# Design review of a nanobody against a Bryobacterales cupin

The target is a cupin domain-containing protein from Bryobacterales.

Target sequence: MSEKYIFVNDLKDHSPLPENGILSRTLQNDTRTKVIQFTFAPGQELSAHTAPMPATIYIVSGEATLRLGEDTMEAAEGAFAYMTPLLEHGIQAKSEVVMLLTMIKNPPADPKP

Starting nanobody, numbered sequentially along the chain: QVQLVETGGGLVQAGGSLRLSCAASGNTSNIDVMGWYRQAPGKQRELVAAITDDDIPAYADSVQGRFTISRDNAKNAVYLQMNSLTPEDTAVYFCNAQAMILSRNAKIYLYWGQGTQVTVSS

Computed backbone of the complex, before any changes:
Amino acid sequence: MSEKYIFVNDLKDHSPLPENGILSRTLQNDTRTKVIQFTFAPGQELSAHTAPMPATIYIVSGEATLRLGEDTMEAAEGAFAYMTPLLEHGIQAKSEVVMLLTMIKNPPADPKP
Amino acid sequence: QVQLVETGGGLVQAGGSLRLSCAASGNTSNIDVMGWYRQAPGKQRELVAAITDDDIPAYADSVQGRFTISRDNAKNAVYLQMNSLTPEDTAVYFCNAQAMILSRNAKIYLYWGQGTQVTVSS
């Protein structure tokens, strides 16, 4: 089965969320990209961490506090962040939050002989 | 829980090389990023290099081109080849592992080794 694209008509149309959890849904994972949708119950947090590739965060709905390196900002529907490799980041939901994370992979250079 | 054990630290002359190793044991199935941090006396711990379980590496600017990180997923190990060392690379080097649980209740766990001293003399 060849996948030339994925299409999700409405990212907010997700499985029921546990009362105190974060649902993750991997939309794409290949050698070039990883795309994950996260759905947060109010108050839930993905604590500060890093990734060795650039990534974007897009807040599809809800309100959250976003940590980007040493900066903290309030984010709501429509907020977008681009993160360089190794930037420490985290997110805490204030309401129910739907967030789209896209990680941009650069495949390794040709292996050394 | 995950335990991390570093080896390979030591004393080396400026311009020399060292190879650090870190082995993870315990519940390692969800580790997606491993890496190295360092802390020099009087300074904050800083990230040196990290690598994903599908071998995507990244490096701090200060070590780019001199250090190479690699990972052996079968052994749950990460390695740091350090070349062209200078006295400014002197620090305790800590192994780090990051596990992201992507089930119905996503969480991030961070694990740290006890550190290994690297000393570069001029």

All structures and binding outcomes described here are computer predictions, not laboratory measurements.

## CDR3 and the target's strands

The first variant carries Ala106Leu in the binder's CDR3, where alanine rests against target Ile22 and Phe38 and shares a main-chain hydrogen bond with Ile22. Predicted affinity falls sharply, and the starting design remains the template, the best design so far on which each variant is built. The leucine variant has no reliable bound structure. With the two backbones so close, there is probably little room beyond a methyl group.

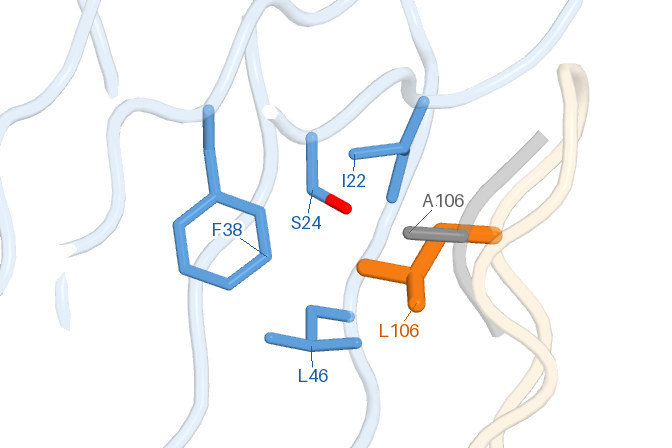
Ala106Leu near target Ile22, Ser24, Phe38 and Leu46, with the old side chain gray, the new one orange and target residues blue. These views use one predicted model apiece and draw its polar contacts as dashes; the discussion ignores those that don't recur across predictions.

Leu102Ile/Ser103Thr changes two CDR3 residues whose backbones hydrogen-bond to target Ser24; the leucine also lies against Ser24, Ile36 and Phe38. The pair is computed to be unfavorable. Both hydrogen bonds disappear, and target Phe38 meets binder Met100 in place of Ala106. Both new side chains branch close to the backbone, which may distort this stretch, though their effects cannot be separated.

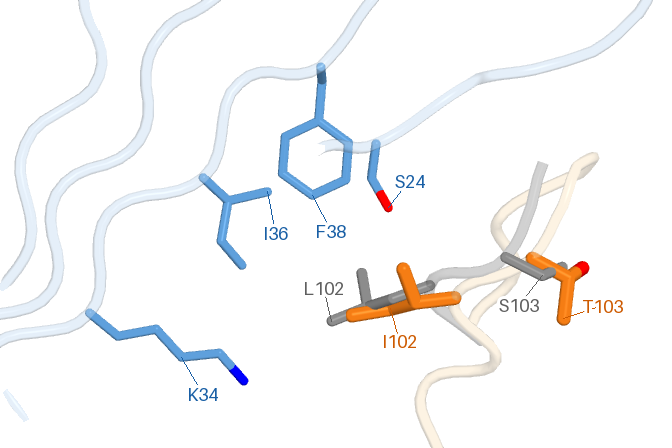
Leu102Ile/Ser103Thr beside target Ser24, Lys34, Ile36 and Phe38.

Ala106Met returns to the alanine that contacts target Ile22 and Phe38. This mutation is expected to hurt badly. Again the binder cannot be placed with confidence. A flexible, unbranched side chain fails as leucine does, which suggests that size is the obstacle.

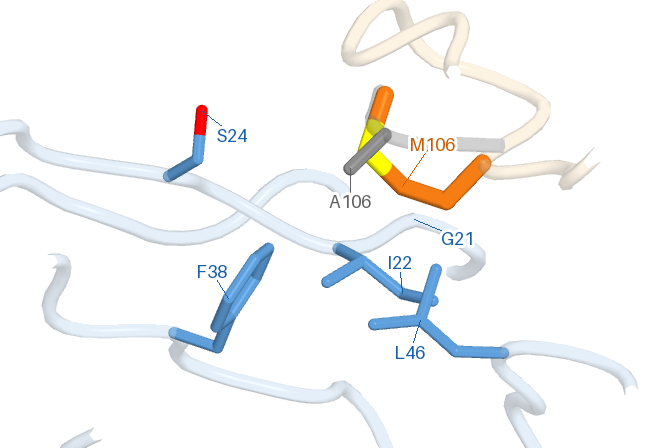
Ala106Met, overlaid on the template's pose, with target Gly21, Ile22, Ser24, Phe38 and Leu46.

## The target's loops around His49, Pro52 and Lys105

Ala50Tyr/Met100Glu replaces a CDR2 alanine that grazes target Pro52 and Leu86 and a CDR3 methionine that grazes target Phe38 and His49. Predicted affinity decreases greatly, and no dependable complex emerges. Tyrosine may crowd the interface, or glutamate may bring an unpaired charge to a largely nonpolar surface; either could be responsible.

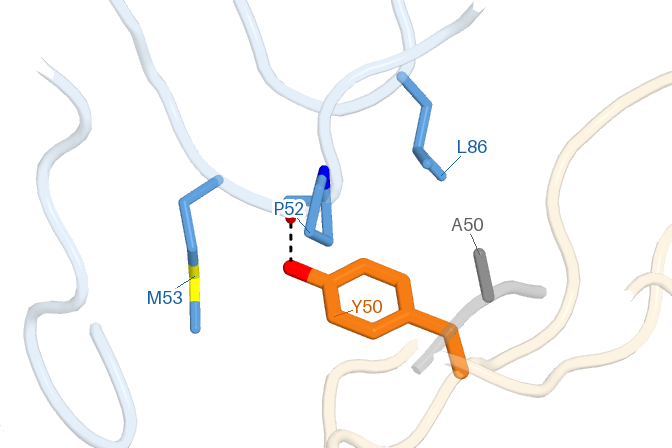
Ala50Tyr with target Pro52, Met53 and Leu86.

In Asp54Glu/Arg104Phe, the original CDR2 aspartate forms a salt bridge with target Lys105, while the CDR3 arginine only skims target Pro16, Pro18, Ile22 and Leu23. Predicted affinity rises, and this variant becomes the template. Glu54 keeps the salt bridge, and Phe104 lightly contacts target Ile22 and Leu23. The longer acid may reach the lysine more easily, or the ring may suit its nonpolar neighbors, but neither mutation can be credited alone.

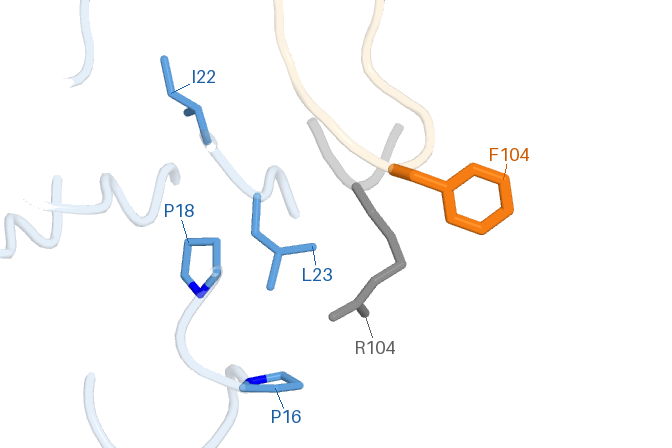
Arg104Phe near target Pro16, Pro18, Ile22 and Leu23.

Ile108Val trims one carbon from a CDR3 residue seated on target Leu46 and His49. Predicted affinity holds steady, so the template keeps isoleucine. Valine reaches both partners, and binder Met100 also settles against His49. The smaller aliphatic group apparently covers this patch well enough.

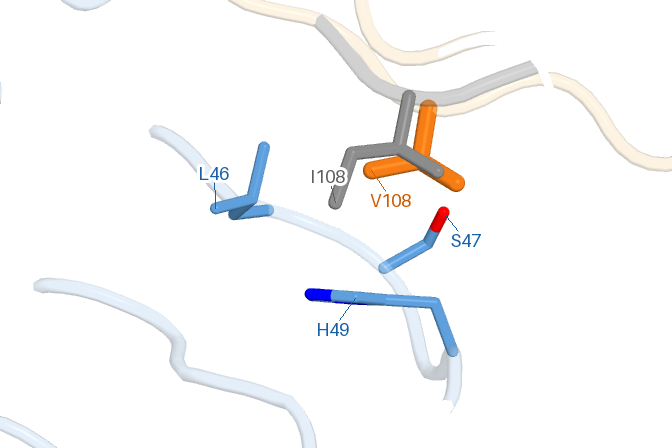
Ile108Val with target Leu46, Ser47 and His49.

Asp32Trp alters a CDR1 position where aspartate has no consistent contact with the target. The mutation is expected to help and is carried forward. Tryptophan lies across target Ala51, Met53 and Met103, and binder Phe104 gains contact with target Pro18. The broad indole ring probably buries a hydrophobic patch that a short, charged side chain leaves uncovered.

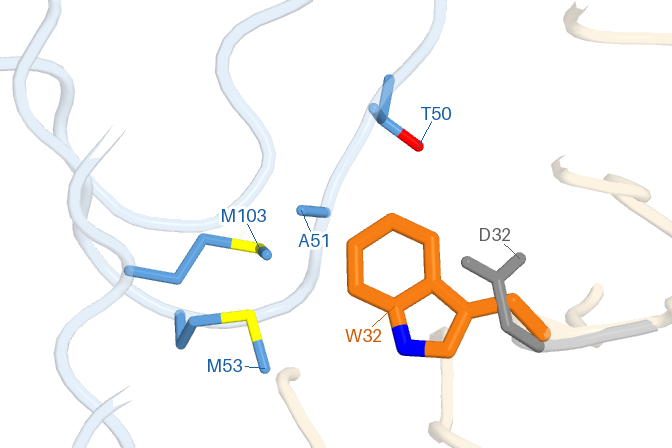
Asp32Trp beside target Thr50, Ala51, Met53 and Met103.

Ala58Trp puts the same side chain in CDR2, replacing an alanine that touches target Pro52 and Leu86. It is computed to be strongly unfavorable. No trustworthy binding arrangement is found. Alanine already reaches the target here, so the ring likely has nowhere to go.

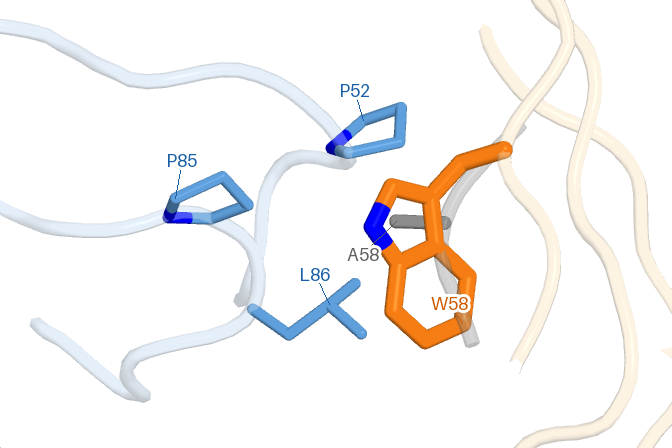
Ala58Trp near target Pro52, Pro85 and Leu86.

Val33Leu lengthens a CDR1 residue that, in this template, only brushes target Thr50 and Pro52. Predicted affinity falls. Yet leucine sits more firmly on both, while binder Trp32 adds contact with Pro52 and binder Gln98 with Thr50. These contacts do not explain the loss, a reminder that more contact need not mean a better prediction.

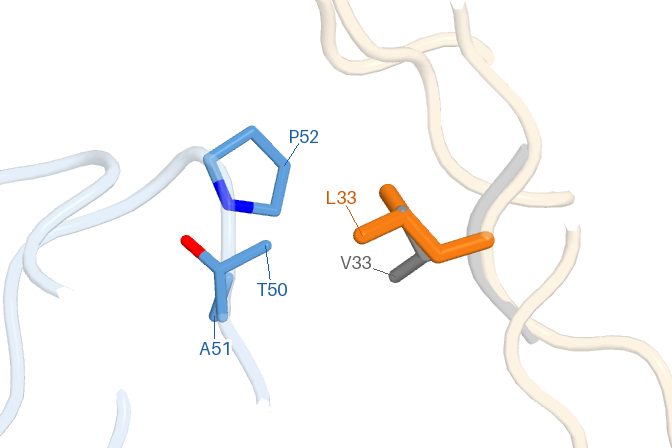
Val33Leu with target Thr50, Ala51 and Pro52.

## The CDR3 tip at target Ile22 and Ser24

Leu102Ala/Ser103Tyr replaces the leucine that rests on target Ile36 and Phe38 and bonds through its backbone to Ser24, along with a serine now only marginally touching Ser24. Together the mutations are expected to hurt. Both new residues make only glancing contacts. Binder Phe104 also loses its packing against target Pro18, Asn105 its hydrogen bond to target Ile22, and Ala106 its packing against target Phe38. Removing the leucine may loosen the whole loop, although the bulky tyrosine could contribute too.

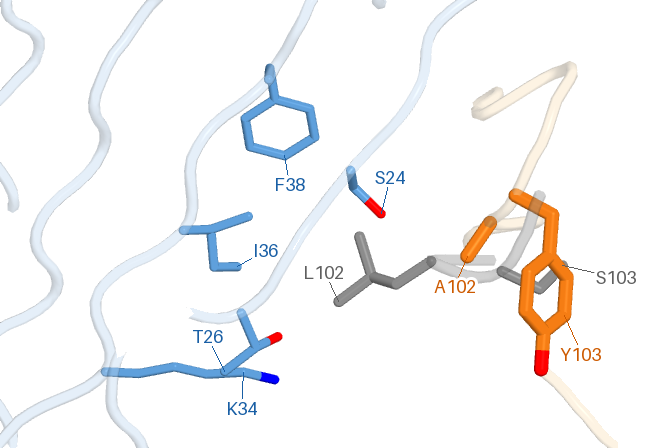
Leu102Ala/Ser103Tyr near target Ser24, Thr26, Lys34, Ile36 and Phe38.

Leu102Met changes that leucine alone, at its site on target Ser24, Ile36 and Phe38. The exchange is computed to be neutral, and leucine stays. Methionine preserves the backbone hydrogen bond and both hydrophobic contacts, suggesting that a nonpolar side chain of similar size can do the same job.

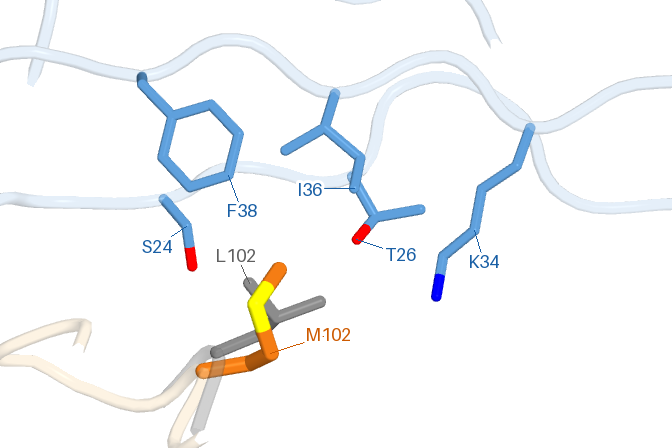
Leu102Met with target Ser24, Thr26, Lys34, Ile36 and Phe38.

Asn105Trp replaces a CDR3 asparagine that hydrogen-bonds to the backbone of target Ile22. Predicted affinity decreases. Tryptophan lies against target Pro18, Asn20 and Gly21, but the hydrogen bond is gone. Contact with this partly polar loop seems a poor substitute for a well-placed amide.

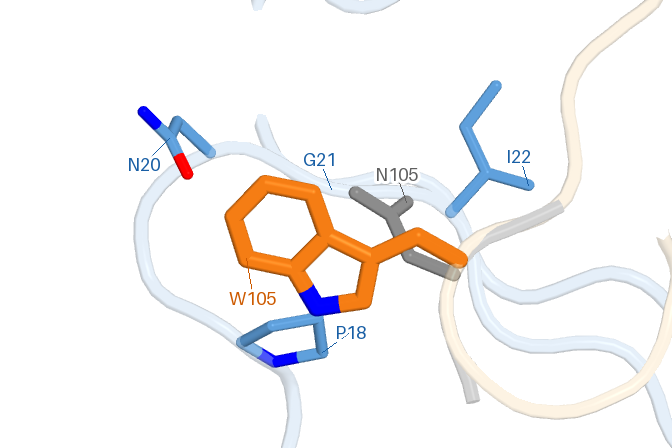
Asn105Trp beside target Pro18, Asn20, Gly21 and Ile22.

## CDR1 and CDR2 beside target Pro52 and Met53

Pro57Ile changes a CDR2 proline that just reaches target Pro52. Predicted affinity is essentially unchanged, and the mutation is not kept. Isoleucine remains equally peripheral. Binder Ala50 and Ile56 come to rest on target Pro52, with no evident benefit.

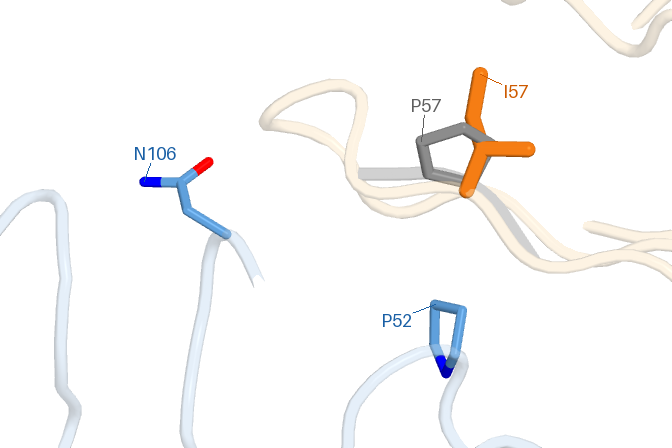
Pro57Ile near target Pro52 and Asn106.

Trp32Asn puts a small amide in place of the ring covering target Ala51, Met53 and Met103. The change is computed to be unfavorable, so tryptophan is retained. Like the original aspartate, asparagine finds no lasting contact. This suggests that tryptophan's advantage comes from covering the patch, beyond simply removing a negative charge.

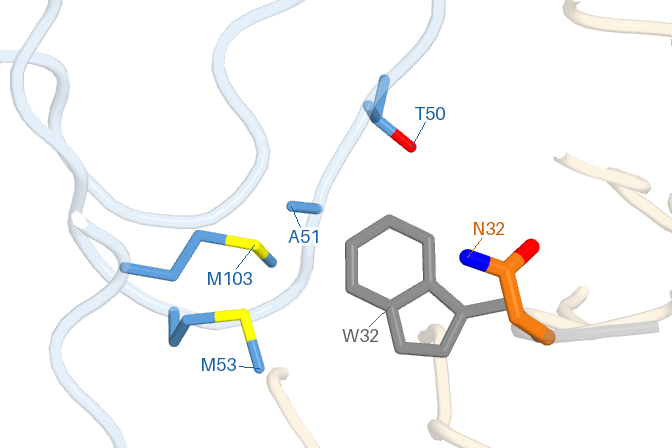
Trp32Asn with target Thr50, Ala51, Met53 and Met103.

Pro57Ala revisits the binder proline at the fringe of target Pro52. Predicted affinity increases, making this variant the template. Alanine still only grazes Pro52, so the contacts offer no explanation. Removing proline may relax the CDR2 backbone, but isoleucine also removes it without a gain, so alanine's small size would have to matter as well.

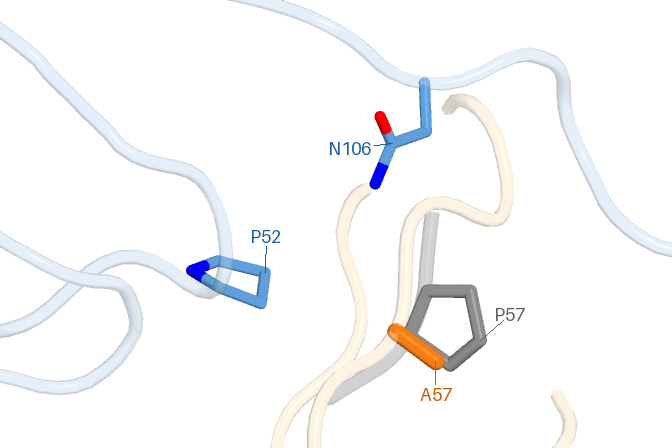
Pro57Ala near target Pro52 and Asn106.

## CDR3 and CDR2 from target Leu23 to Leu86

Phe104Ile exchanges a CDR3 ring in light contact with target Ile22 and Leu23 for an aliphatic side chain. Predicted affinity hardly moves, and phenylalanine stays. Isoleucine skims the same residues plus target Pro18, while the backbone hydrogen bond to target Ser24 passes from binder Leu102 to Ser103. An aromatic ring appears unnecessary here.

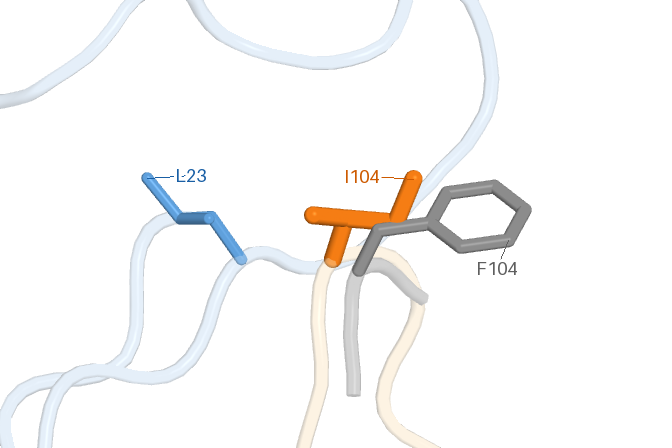
Phe104Ile beside target Leu23.

Thr52Ser removes a methyl group from the CDR2 threonine resting on target Pro52. It is expected neither to help nor to hurt, and the template keeps threonine. Serine maintains the contact, so the methyl probably contributes little.

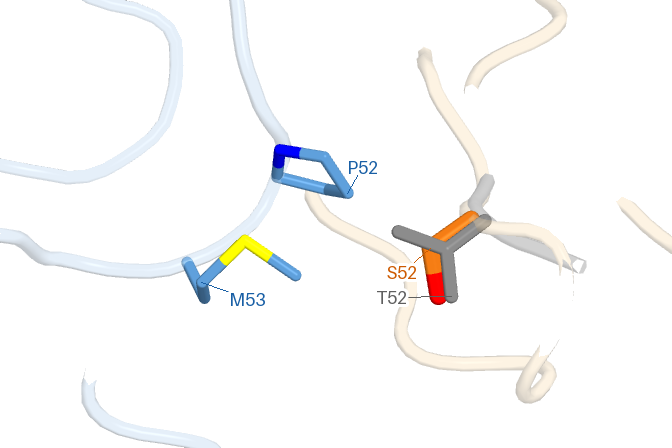
Thr52Ser with target Pro52 and Met53.

Ile108Lys introduces a positive charge where the binder's isoleucine meets target Leu46 and His49. Predicted affinity falls steeply. Lysine makes no stable contact, and the binder shifts: Trp32 leaves target Ala51, and the hydrogen bonds from Gln98 to target Thr50 and from Leu102 to target Ser24 are lost. Binder Ile101 and Tyr109 now cover Leu46, with the Ile101 backbone bonding to Ser24. Since valine is tolerated, the likely cause is the cost of burying a long, charged side chain.

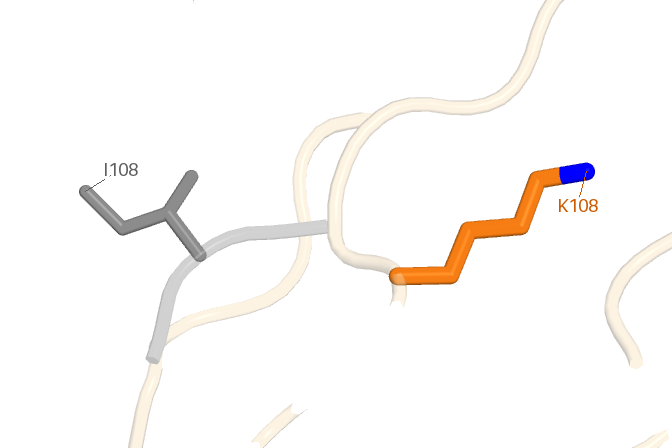
Ile108Lys, with the old binder overlaid on the new pose and no target residue near enough to draw.

Tyr59Phe removes the hydroxyl from a CDR2 tyrosine that lightly touches target Leu86. Predicted affinity stays level, leaving the template as it is. Phenylalanine makes the same faint contact, and binder Ser103 gains a backbone hydrogen bond to target Ser24. The hydroxyl seems dispensable.

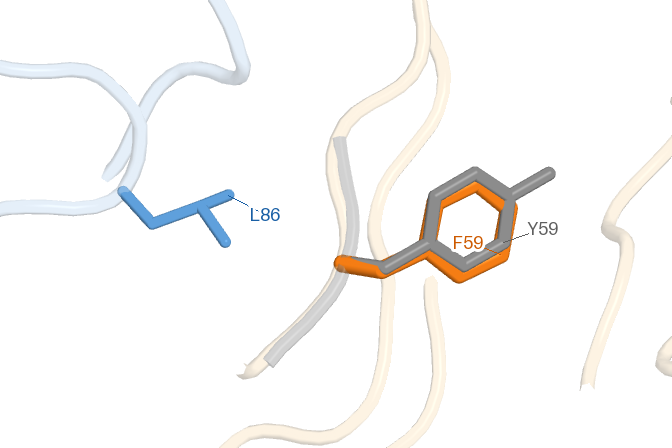
Tyr59Phe beside target Leu86.

## The whole interface

The best design carries Asp32Trp/Asp54Glu/Pro57Ala/Arg104Phe. Its predicted affinity is far higher than that of the starting nanobody, and its interface is modelled with confidence.

Final sequence: QVQLVETGGGLVQAGGSLRLSCAASGNTSNIWVMGWYRQAPGKQRELVAAITDEDIAAYADSVQGRFTISRDNAKNAVYLQMNSLTPEDTAVYFCNAQAMILSFNAKIYLYWGQGTQVTVSS

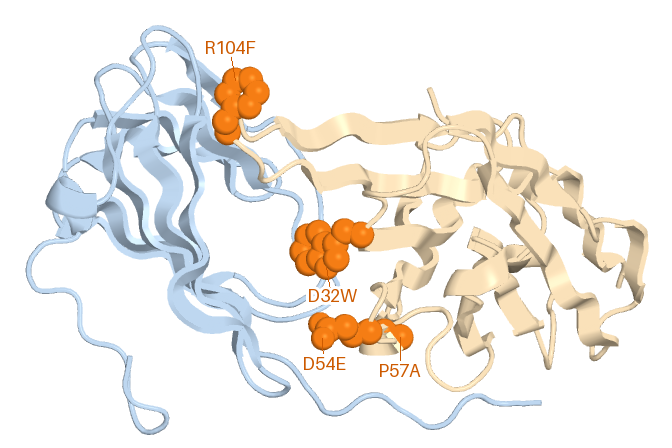
The final complex, with the target pale blue, the binder pale orange and the side chains that differ from the start as orange spheres.

The predictions favor a binder that covers the target's nonpolar patches with side chains matched to the space available. That means a large hydrophobic ring at binder position 32, over target Ala51, Met53 and Met103; leucine or methionine at 102, by target Phe38; and isoleucine or valine at 108, on target Leu46 and His49. Binder Val33, Leu47, Thr52, Ile56 and Ala58 complete the surface against target Pro52, Met53 and Leu86.

The favored polar contacts are an acid at binder position 54 paired with target Lys105, the amides of Gln98 and Asn105 bonded to the target backbone at Thr50 and Ile22 respectively, and CDR3 main-chain bonds to target Ser24 and Ile22. Alanine is the preferred residue among those tried at binder position 57, while 52, 59 and 104 accept modest substitutions.

The changes to avoid, by these predictions, are enlarging binder Ala58 or Ala106, placing lysine at 108, lengthening Val33 to leucine, shrinking Trp32 to a polar residue and trading the Asn105 hydrogen bond for bulk. Ala50Tyr/Met100Glu and the double mutations at 102 and 103 are disfavored as pairs. Added bulk is most clearly favored where it reaches an uncovered hydrophobic patch, and disfavored where alanine already fits against the target.